Antibody design against elongation factor 1-beta: lecture notes

The surface covered by this antibody Fv is a mixed one: exposed hydrophobic side chains sit among acidic and basic ones, across strands, loops and the start of a helix. It belongs to elongation factor 1-beta from Halobacteria, a protein that assists translation. Structures and outcomes alike were computed, not measured, so whether any candidate really binds is unknown. Residues are numbered sequentially along each chain.

Target sequence: MAITDTDTEQTTTTVTAVLAVRIPDSAGDDLATDAECRLGRIEGVRAVTIDGLRDLEPRFTATLVTVAVTIESGAAVEDLREGLSDAVCVDTVDRLVANG

Starting design, VH and VL: VH: QVQLQQSDAELVKPGASVKISCKASGYTFTNIFIHWAKQKPEQGLEWIGYILPSYNLIKYNEKFKGKATLTADKSSSTAYMQLNSLTSEDSAVYFCKRHHSAHWGQGTTLTVSS VL: DIQMTQSPASLSVSVGETVTITCRASENIGDELAWYQQKQGKSPQLLVYAASNLEDGVPSRFSGSGSGTQYSLKINSLQSEDFGSYYCQHLSVELATFGGGTRLEIK

In silico complex, binder last:
Amino acid sequence: MAITDTDTEQTTTTVTAVLAVRIPDSAGDDLATDAECRLGRIEGVRAVTIDGLRDLEPRFTATLVTVAVTIESGAAVEDLREGLSDAVCVDTVDRLVANG
Amino acid sequence: QVQLQQSDAELVKPGASVKISCKASGYTFTNIFIHWAKQKPEQGLEWIGYILPSYNLIKYNEKFKGKATLTADKSSSTAYMQLNSLTSEDSAVYFCKRHHSAHWGQGTTLTVSS
Amino acid sequence: DIQMTQSPASLSVSVGETVTITCRASENIGDELAWYQQKQGKSPQLLVYAASNLEDGVPSRFSGSGSGTQYSLKINSLQSEDFGSYYCQHLSVELATFGGGTRLEIK
Repeated sequence: MAITDTDTEQTTTTVTAVLAVRIPDSAGDDLATDAECRLGRIEGVRAVTIDGLRDLEPRFTATLVTVAVTIESGAAVEDLREGLSDAVCVDTVDRLVANG
Repeated sequence: QVQLQQSDAELVKPGASVKISCKASGYTFTNIFIHWAKQKPEQGLEWIGYILPSYNLIKYNEKFKGKATLTADKSSSTAYMQLNSLTSEDSAVYFCKRHHSAHWGQGTTLTVSS
Repeated sequence: DIQMTQSPASLSVSVGETVTITCRASENIGDELAWYQQKQGKSPQLLVYAASNLEDGVPSRFSGSGSGTQYSLKINSLQSEDFGSYYCQHLSVELATFGGGTRLEIK
């Protein structure tokens, strides 16, 4: 019998955060959508909702897109924090808070 | 080809306002930052600010807050800079530039003279 | 407030020489720095972006280097068409600023 009540699809941590995401190639009017897509590829992220666009800043090799997000993850909060902080596309992780 | 065509030279009196235009062509205007810079005769470049037209997102050098106002008209692919309360210290060449590709407008000479 | 200190203010050199122009930032700017050349009466032209990336069409005798607060533009084997003014520009989270410029004259 495979007994685990912590199956990642059944165990979900929901967090909110403010993330600065690097977008190397800017195209069209969908920078927030591009950020959402890139964030969704990060290990441990099951779903990303963009709650708001906070800032857009030019960089010589990218546009830095700062978004408020809600993330659903099967990972523990500290593992998610580390995964977000280590992701190449994520410049900063701020105000990461688990929602109860 | 990417081109930034600026409006013609202006001769204005102190206290007036002027609006300098920067018409972009050869690329999709809306999602590329446009920067503005000032250059006095025989002097270096000063950054004024930038605008991202699709979001109307604007940042200013603190020195130019209140002096410069940046806007953009997406339908005409044109960025604008208005300079207010002009003095002789505002006499300069003003440039727009497209971010990343470093395409620059040709410059607009402003002369403020009584 | 990030201040950019560019040096030297001017140079007089001969064709074939190697020159180095430096730009120092008052705080770490994370390689968000570009170098421009400006000929008299013309708009500036990009040479190097993101500290070390050579813009397409720029001769390989130009190179950018540095990190943190110290950046350099190097011109190997100077050519007569290289005279003019050179500027660094940084772009940070809240500010973009130009260096004071370097006028390069051919001896």

In the starting model, VH F33 (CDR-H1) covered target L56, E57 and P58. In CDR-H2, VH Y55 lay against target L31, L53 and L56, and VH K59 formed a salt bridge with target D55. VH H99 and H100 (CDR-H3) reached target P58, R59 and F60. On the other chain, VL E32 (CDR-L1) paired with target R22, while VL A34, Y49 and L91 lined the stretch from target P58 to T61.

1. The first candidate combined VL Y49N + L91I + V93H, one framework change and two in CDR-L3. It was predicted to be helpful, a plain gain, and all three mutations were carried forward. Y49 had rested on target T61; N49 instead touched target F60 and hydrogen-bonded to its backbone. I91 kept target P58 and F60 but lost R59. At 93, the antibody's own backbone bonded to target E57, so the histidine ring earns no special credit. The small polar N49 may suit the exposed F60 backbone, but the three effects cannot be separated.

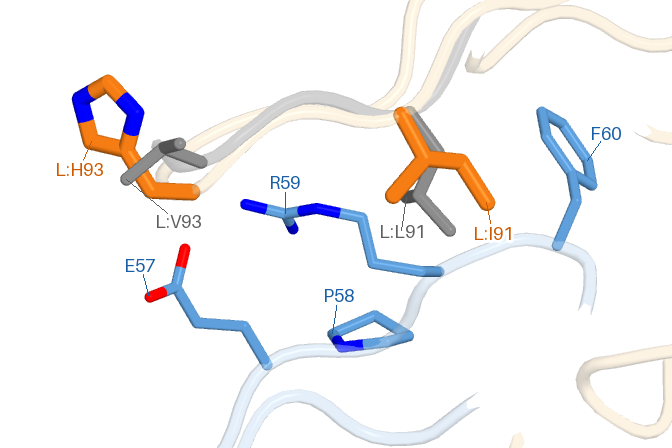
VL L91I and V93H near target E57, P58, R59 and F60, with the old side chains in gray, the new ones in orange and the target's residues in blue. Each close-up shows one of several predicted models, with close polar atoms joined by dashes; the text counts only contacts that most of the models share.

2. Next came VH F33P, in CDR-H1. The predicted effect was strongly negative, and the running best stayed. F33 had covered target L56, E57 and P58; with P33, no reliable placement on the target could be modelled. Proline lacks the broad aromatic ring, which probably matters against this largely hydrophobic patch.

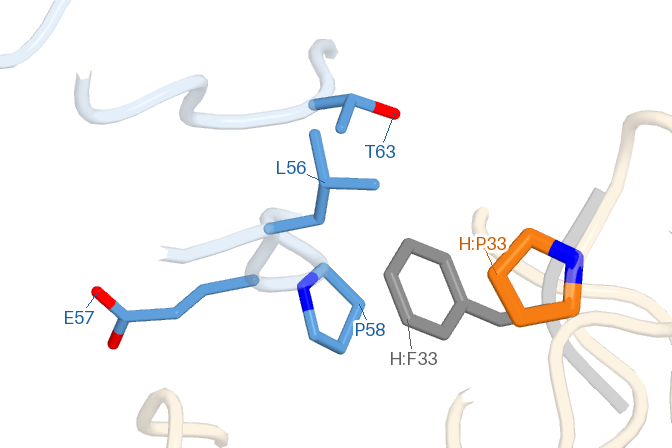
VH F33P, laid onto the earlier design's pose, near target L56, E57, P58 and T63.

3. VL E32Q, in CDR-L1, changed a single acid to its neutral relative. This was predicted to be harmful, by a plain margin, and was dropped. E32 had formed a salt bridge with target R22 and a hydrogen bond to the backbone of F60. Q32 still touched target R59 and F60 but lost both polar links. The likeliest reason is the missing negative charge opposite R22.

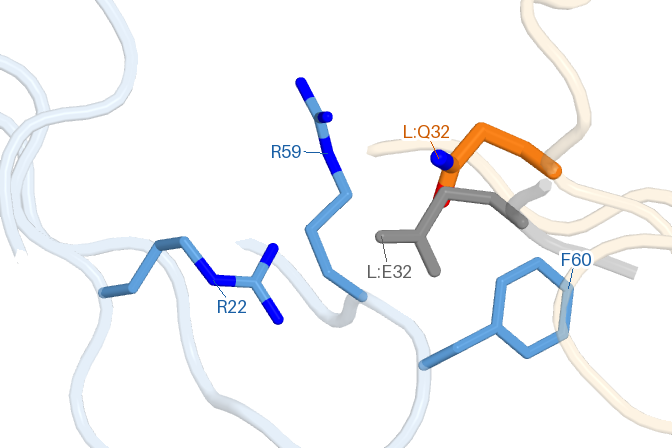
VL E32Q near target R22, R59 and F60.

4. The fourth candidate joined VH F33R + H35W to VL A34I. A large negative effect was predicted, so none was kept. F33 had covered target L56, E57 and P58, H35 had only grazed P58, and A34 had sat against F60. The variant had no dependable pose, leaving no new contacts to read. A charged arginine seems a poor replacement for phenylalanine beside L56 and P58, though the blame cannot be divided among the three.

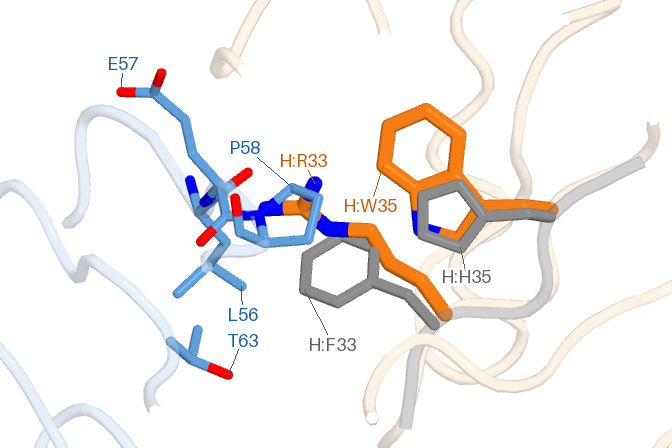
VH F33R and H35W, laid onto the earlier design's pose, near target L56, E57, P58 and T63.

5. VH H100F, in CDR-H3, was tested alone. It was predicted to be helpful, by a large margin, and became the running best. H100 had touched only target D25; F100 also covered T61, A62 and T63. VH Y55 additionally gained hydrogen bonds to target D30 and the L31 backbone. A larger, more hydrophobic ring probably uses this surface better than histidine did.

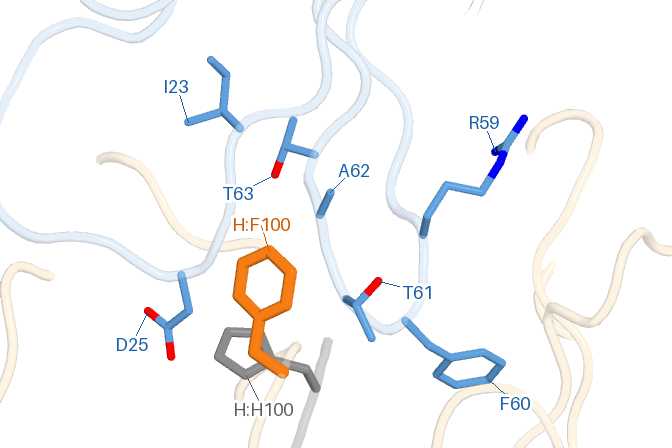
VH H100F near target I23, D25, R59, F60, T61, A62 and T63.

6. Three VL mutations followed together: A34P + N49H + Q89A. They were predicted to be very harmful, and the running best was unchanged. All three original residues had touched target F60, N49 also bonding to its backbone; none of the replacements held a steady contact. The whole pose shifted, so the loss cannot be pinned on one position.

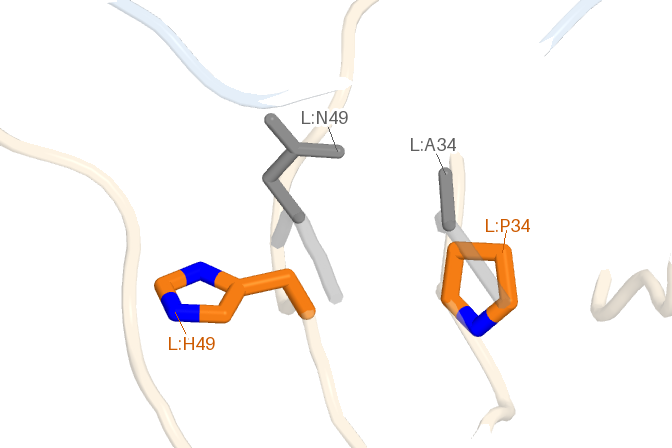
VL A34P and N49H, with the old binder laid onto the new pose and no target residue close enough to be drawn.

7. VH R98I, in CDR-H3, replaced a charged side chain with a hydrophobic one. The predicted effect was negative, plainly so, and R98 was retained. R98 had formed a salt bridge with target D25, whereas I98 made no steady contact. Isoleucine cannot offer the positive charge that D25 appears to favor.

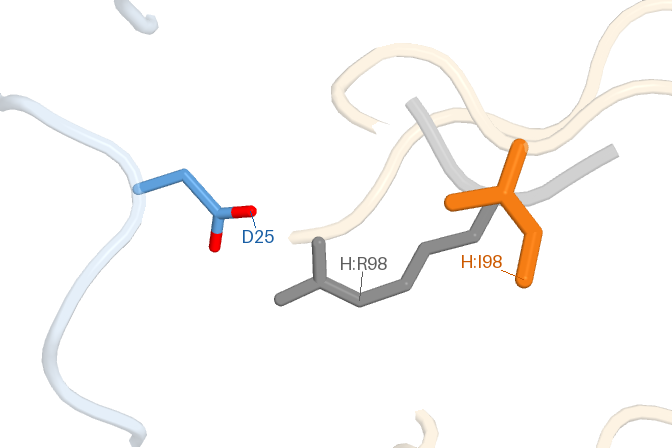
VH R98I near target D25.

8. This candidate paired VH Y50L with VL N53E + I91F. It was predicted to be harmful, to a plain degree, and was not adopted. L50 made much less of target P58 than Y50 had, E53 found no steady partner, and F91 kept F60 but lost P58. VL E32 also lost its salt bridge with target R22. Weaker cover of P58 may have contributed, but no single mutation can be blamed.

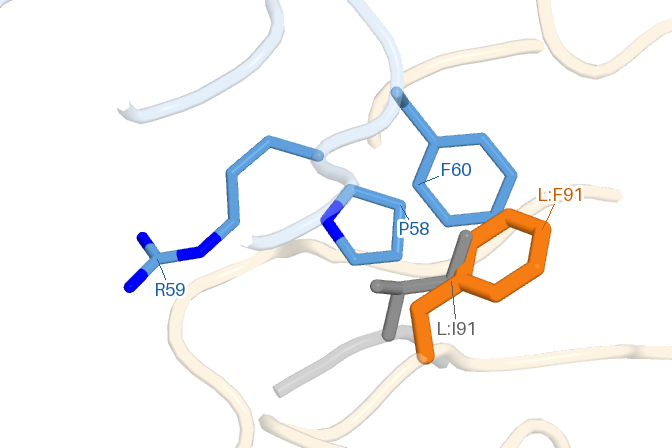
VL I91F near target P58, R59 and F60.

9. VH Y55F, in CDR-H2, removed just one hydroxyl group. Even so, it was predicted to be strongly harmful, and Y55 stayed. Y55 had hydrogen-bonded to target D30 and the backbone of L31 while lying against L31, L53 and L56. F55 kept only L53 and L56. Losing the hydroxyl, and with it both hydrogen bonds, is the probable cause.

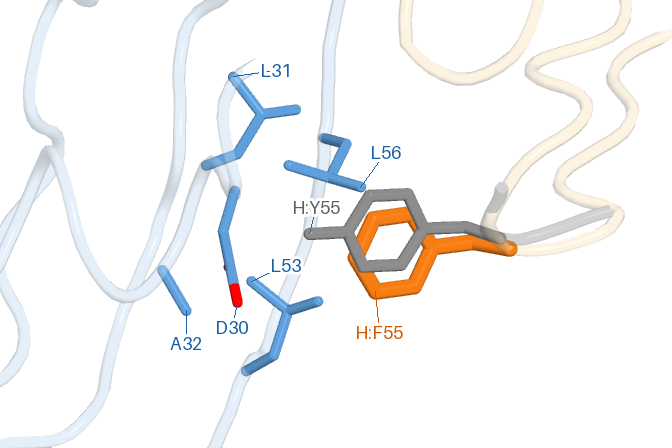
VH Y55F near target D30, L31, A32, L53 and L56.

10. VL E32G + L33F + A50D came next. The predicted effect was negative and large, and none was carried forward. G32 lost the salt bridge with target R22 and nearly all contact with F60. F33, like L33 before it, only brushed F60, and D50 touched nothing steadily. Loss of the acid at 32 fits the result, though the other two changes may have added to it.

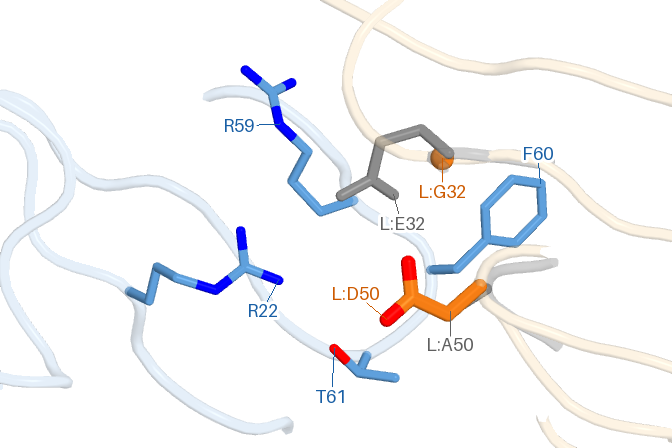
VL E32G and A50D near target R22, R59, F60 and T61.

11. VH L52F + H99Q was combined with VL E32H. The set was predicted to be harmful, again plainly, and the running best stood. Q99 kept the earlier contacts with target P58 and the R59 backbone and added hydrogen bonds to T63 and the A62 backbone. Yet F52 lost target L56, and H32 lay against V88 instead of pairing with R22. The pose was different, so these changes cannot be weighed one by one.

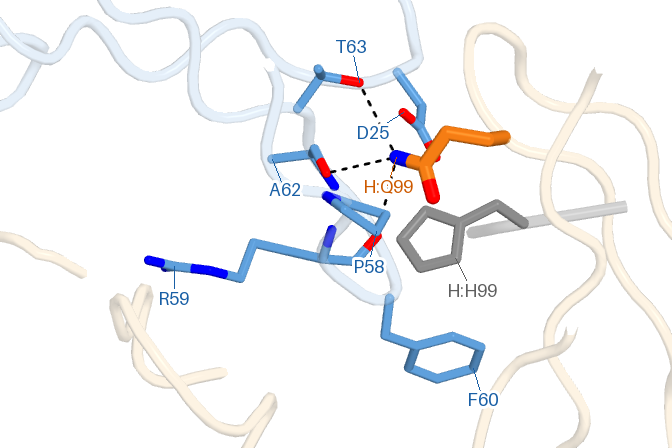
VH H99Q near target D25, P58, R59, F60, A62 and T63.

12. Here VH L52F returned with VH R98K and VL A50M. A strongly harmful effect was predicted, and all three were discarded. F52 touched target L31 as well as L56, and M50 gained F60. Meanwhile K98 missed D25, VL E32 lost R22, and VH Y55 lost its bond to the L31 backbone. The extra hydrophobic contact perhaps did not repay the lost polar links, but the mutations remain tangled.

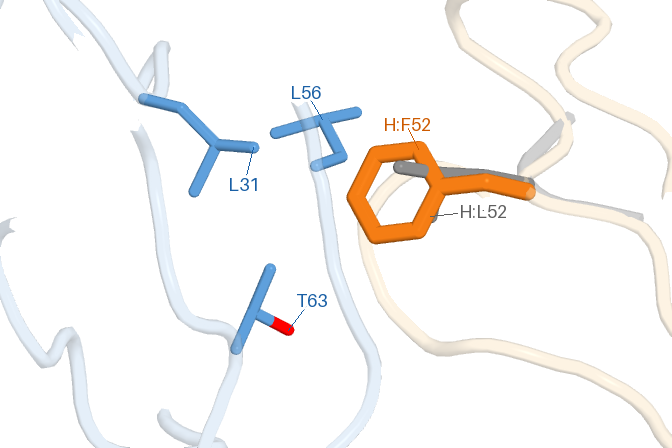
VH L52F near target L31, L56 and T63.

13. VH F33T was joined to VL N49F + I91L. This too was predicted to be very harmful, and the running best held. F33 had covered target E57 and P58, N49 had bonded to the F60 backbone, and I91 had touched P58 and F60. No trustworthy pose emerged. Threonine is too small to replace the ring at 33, a plausible but unisolated reason.

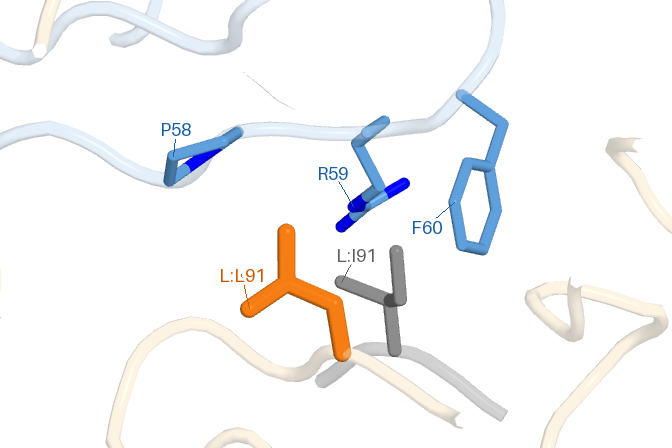
VL I91L near target P58, R59 and F60.

14. VL I91L was then tried alone. It was predicted to be harmless, with essentially no change, and I91 was kept. L91 still met target P58 and F60 and also touched R59. The two side chains are similar in size and hydrophobicity, which probably explains the tie.

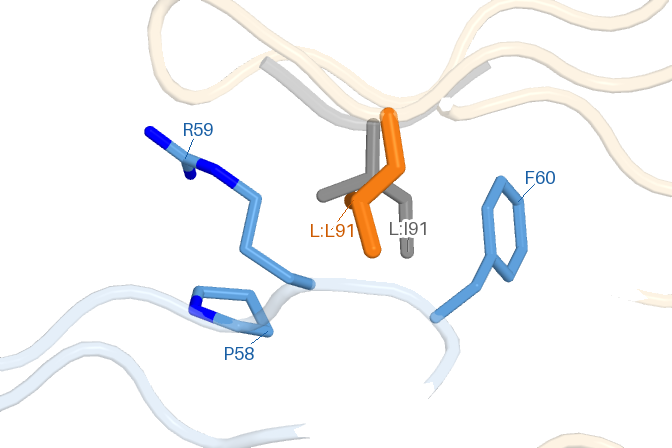
VL I91L, as a single mutation, near target P58, R59 and F60.

15. The last candidate carried VH Y50F + Y55I and VL E32D. Its predicted effect was strongly negative, and nothing was adopted. Y50 had touched target P58, Y55 had bonded to D30 and the L31 backbone, and E32 had paired with R22; the variant gave no reliable pose. I55 lacks the hydroxyl, and D32 keeps the charge on a shorter side chain. Either could matter, but the combination cannot say which.

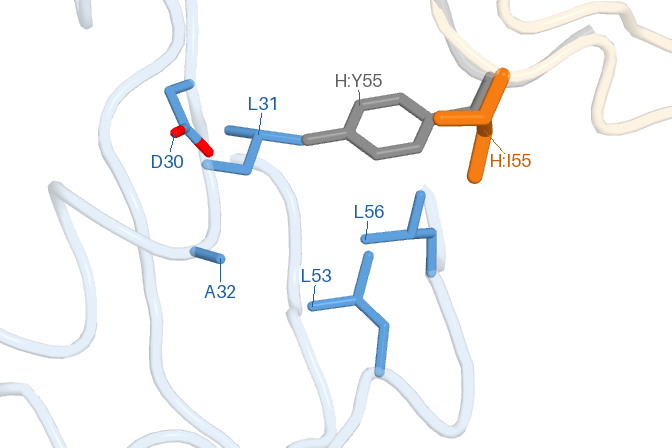
VH Y55I near target D30, L31, A32, L53 and L56.

The overall best was therefore the fifth candidate, carrying VH H100F and VL Y49N + L91I + V93H. It was predicted to be far better than the start, though confidence in its modelled interface is only moderate.

Final design, VH and VL: VH: QVQLQQSDAELVKPGASVKISCKASGYTFTNIFIHWAKQKPEQGLEWIGYILPSYNLIKYNEKFKGKATLTADKSSSTAYMQLNSLTSEDSAVYFCKRHFSAHWGQGTTLTVSS VL: DIQMTQSPASLSVSVGETVTITCRASENIGDELAWYQQKQGKSPQLLVNAASNLEDGVPSRFSGSGSGTQYSLKINSLQSEDFGSYYCQHISHELATFGGGTRLEIK

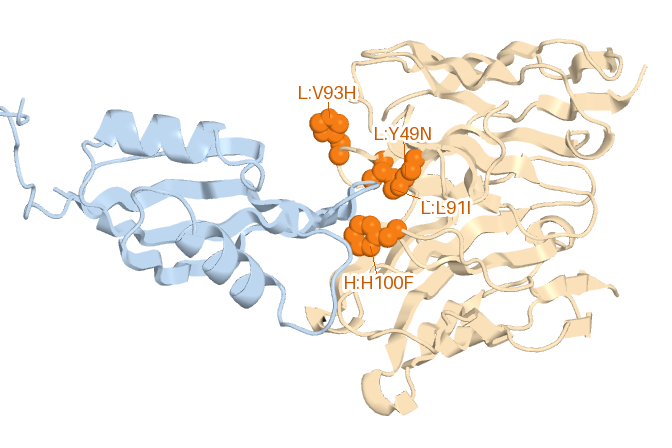
The whole final complex, with the target in pale blue, the binder in pale orange and the side chains that differ from the start as orange spheres.

What this target wants from a binder, as far as the predictions go, is hydrophobic cover anchored by well-placed polar groups. They favor a broad aromatic ring at VH 33, over target E57 and P58; proline alone was strongly disfavored, and arginine and threonine failed in combinations. They favor phenylalanine over histidine at VH 100, against D25 and T61 to T63. VH 55 should be tyrosine, with both ring and hydroxyl, facing L31, L53, L56 and D30.

Charge matters too. VH 98 favors arginine opposite D25; isoleucine was worse, and lysine failed only in company. VL 32 favors glutamate opposite R22: neutral glutamine was worse, while glycine, histidine and aspartate appeared only in losing combinations. VL 91 accepts isoleucine or leucine near P58 and F60, with phenylalanine doubtful.

Other advice is weaker. Small VL A34 and polar VL N49 fit beside F60, and their replacements appeared only in losing sets. The same holds for VH L52, near L56, and VH Y50, near P58. VL E94 sits close to the like-charged target D55, a possible weakness that no candidate tested. Above all, avoid trading away the salt bridges or the Y55 hydrogen bonds for a little more hydrophobic contact.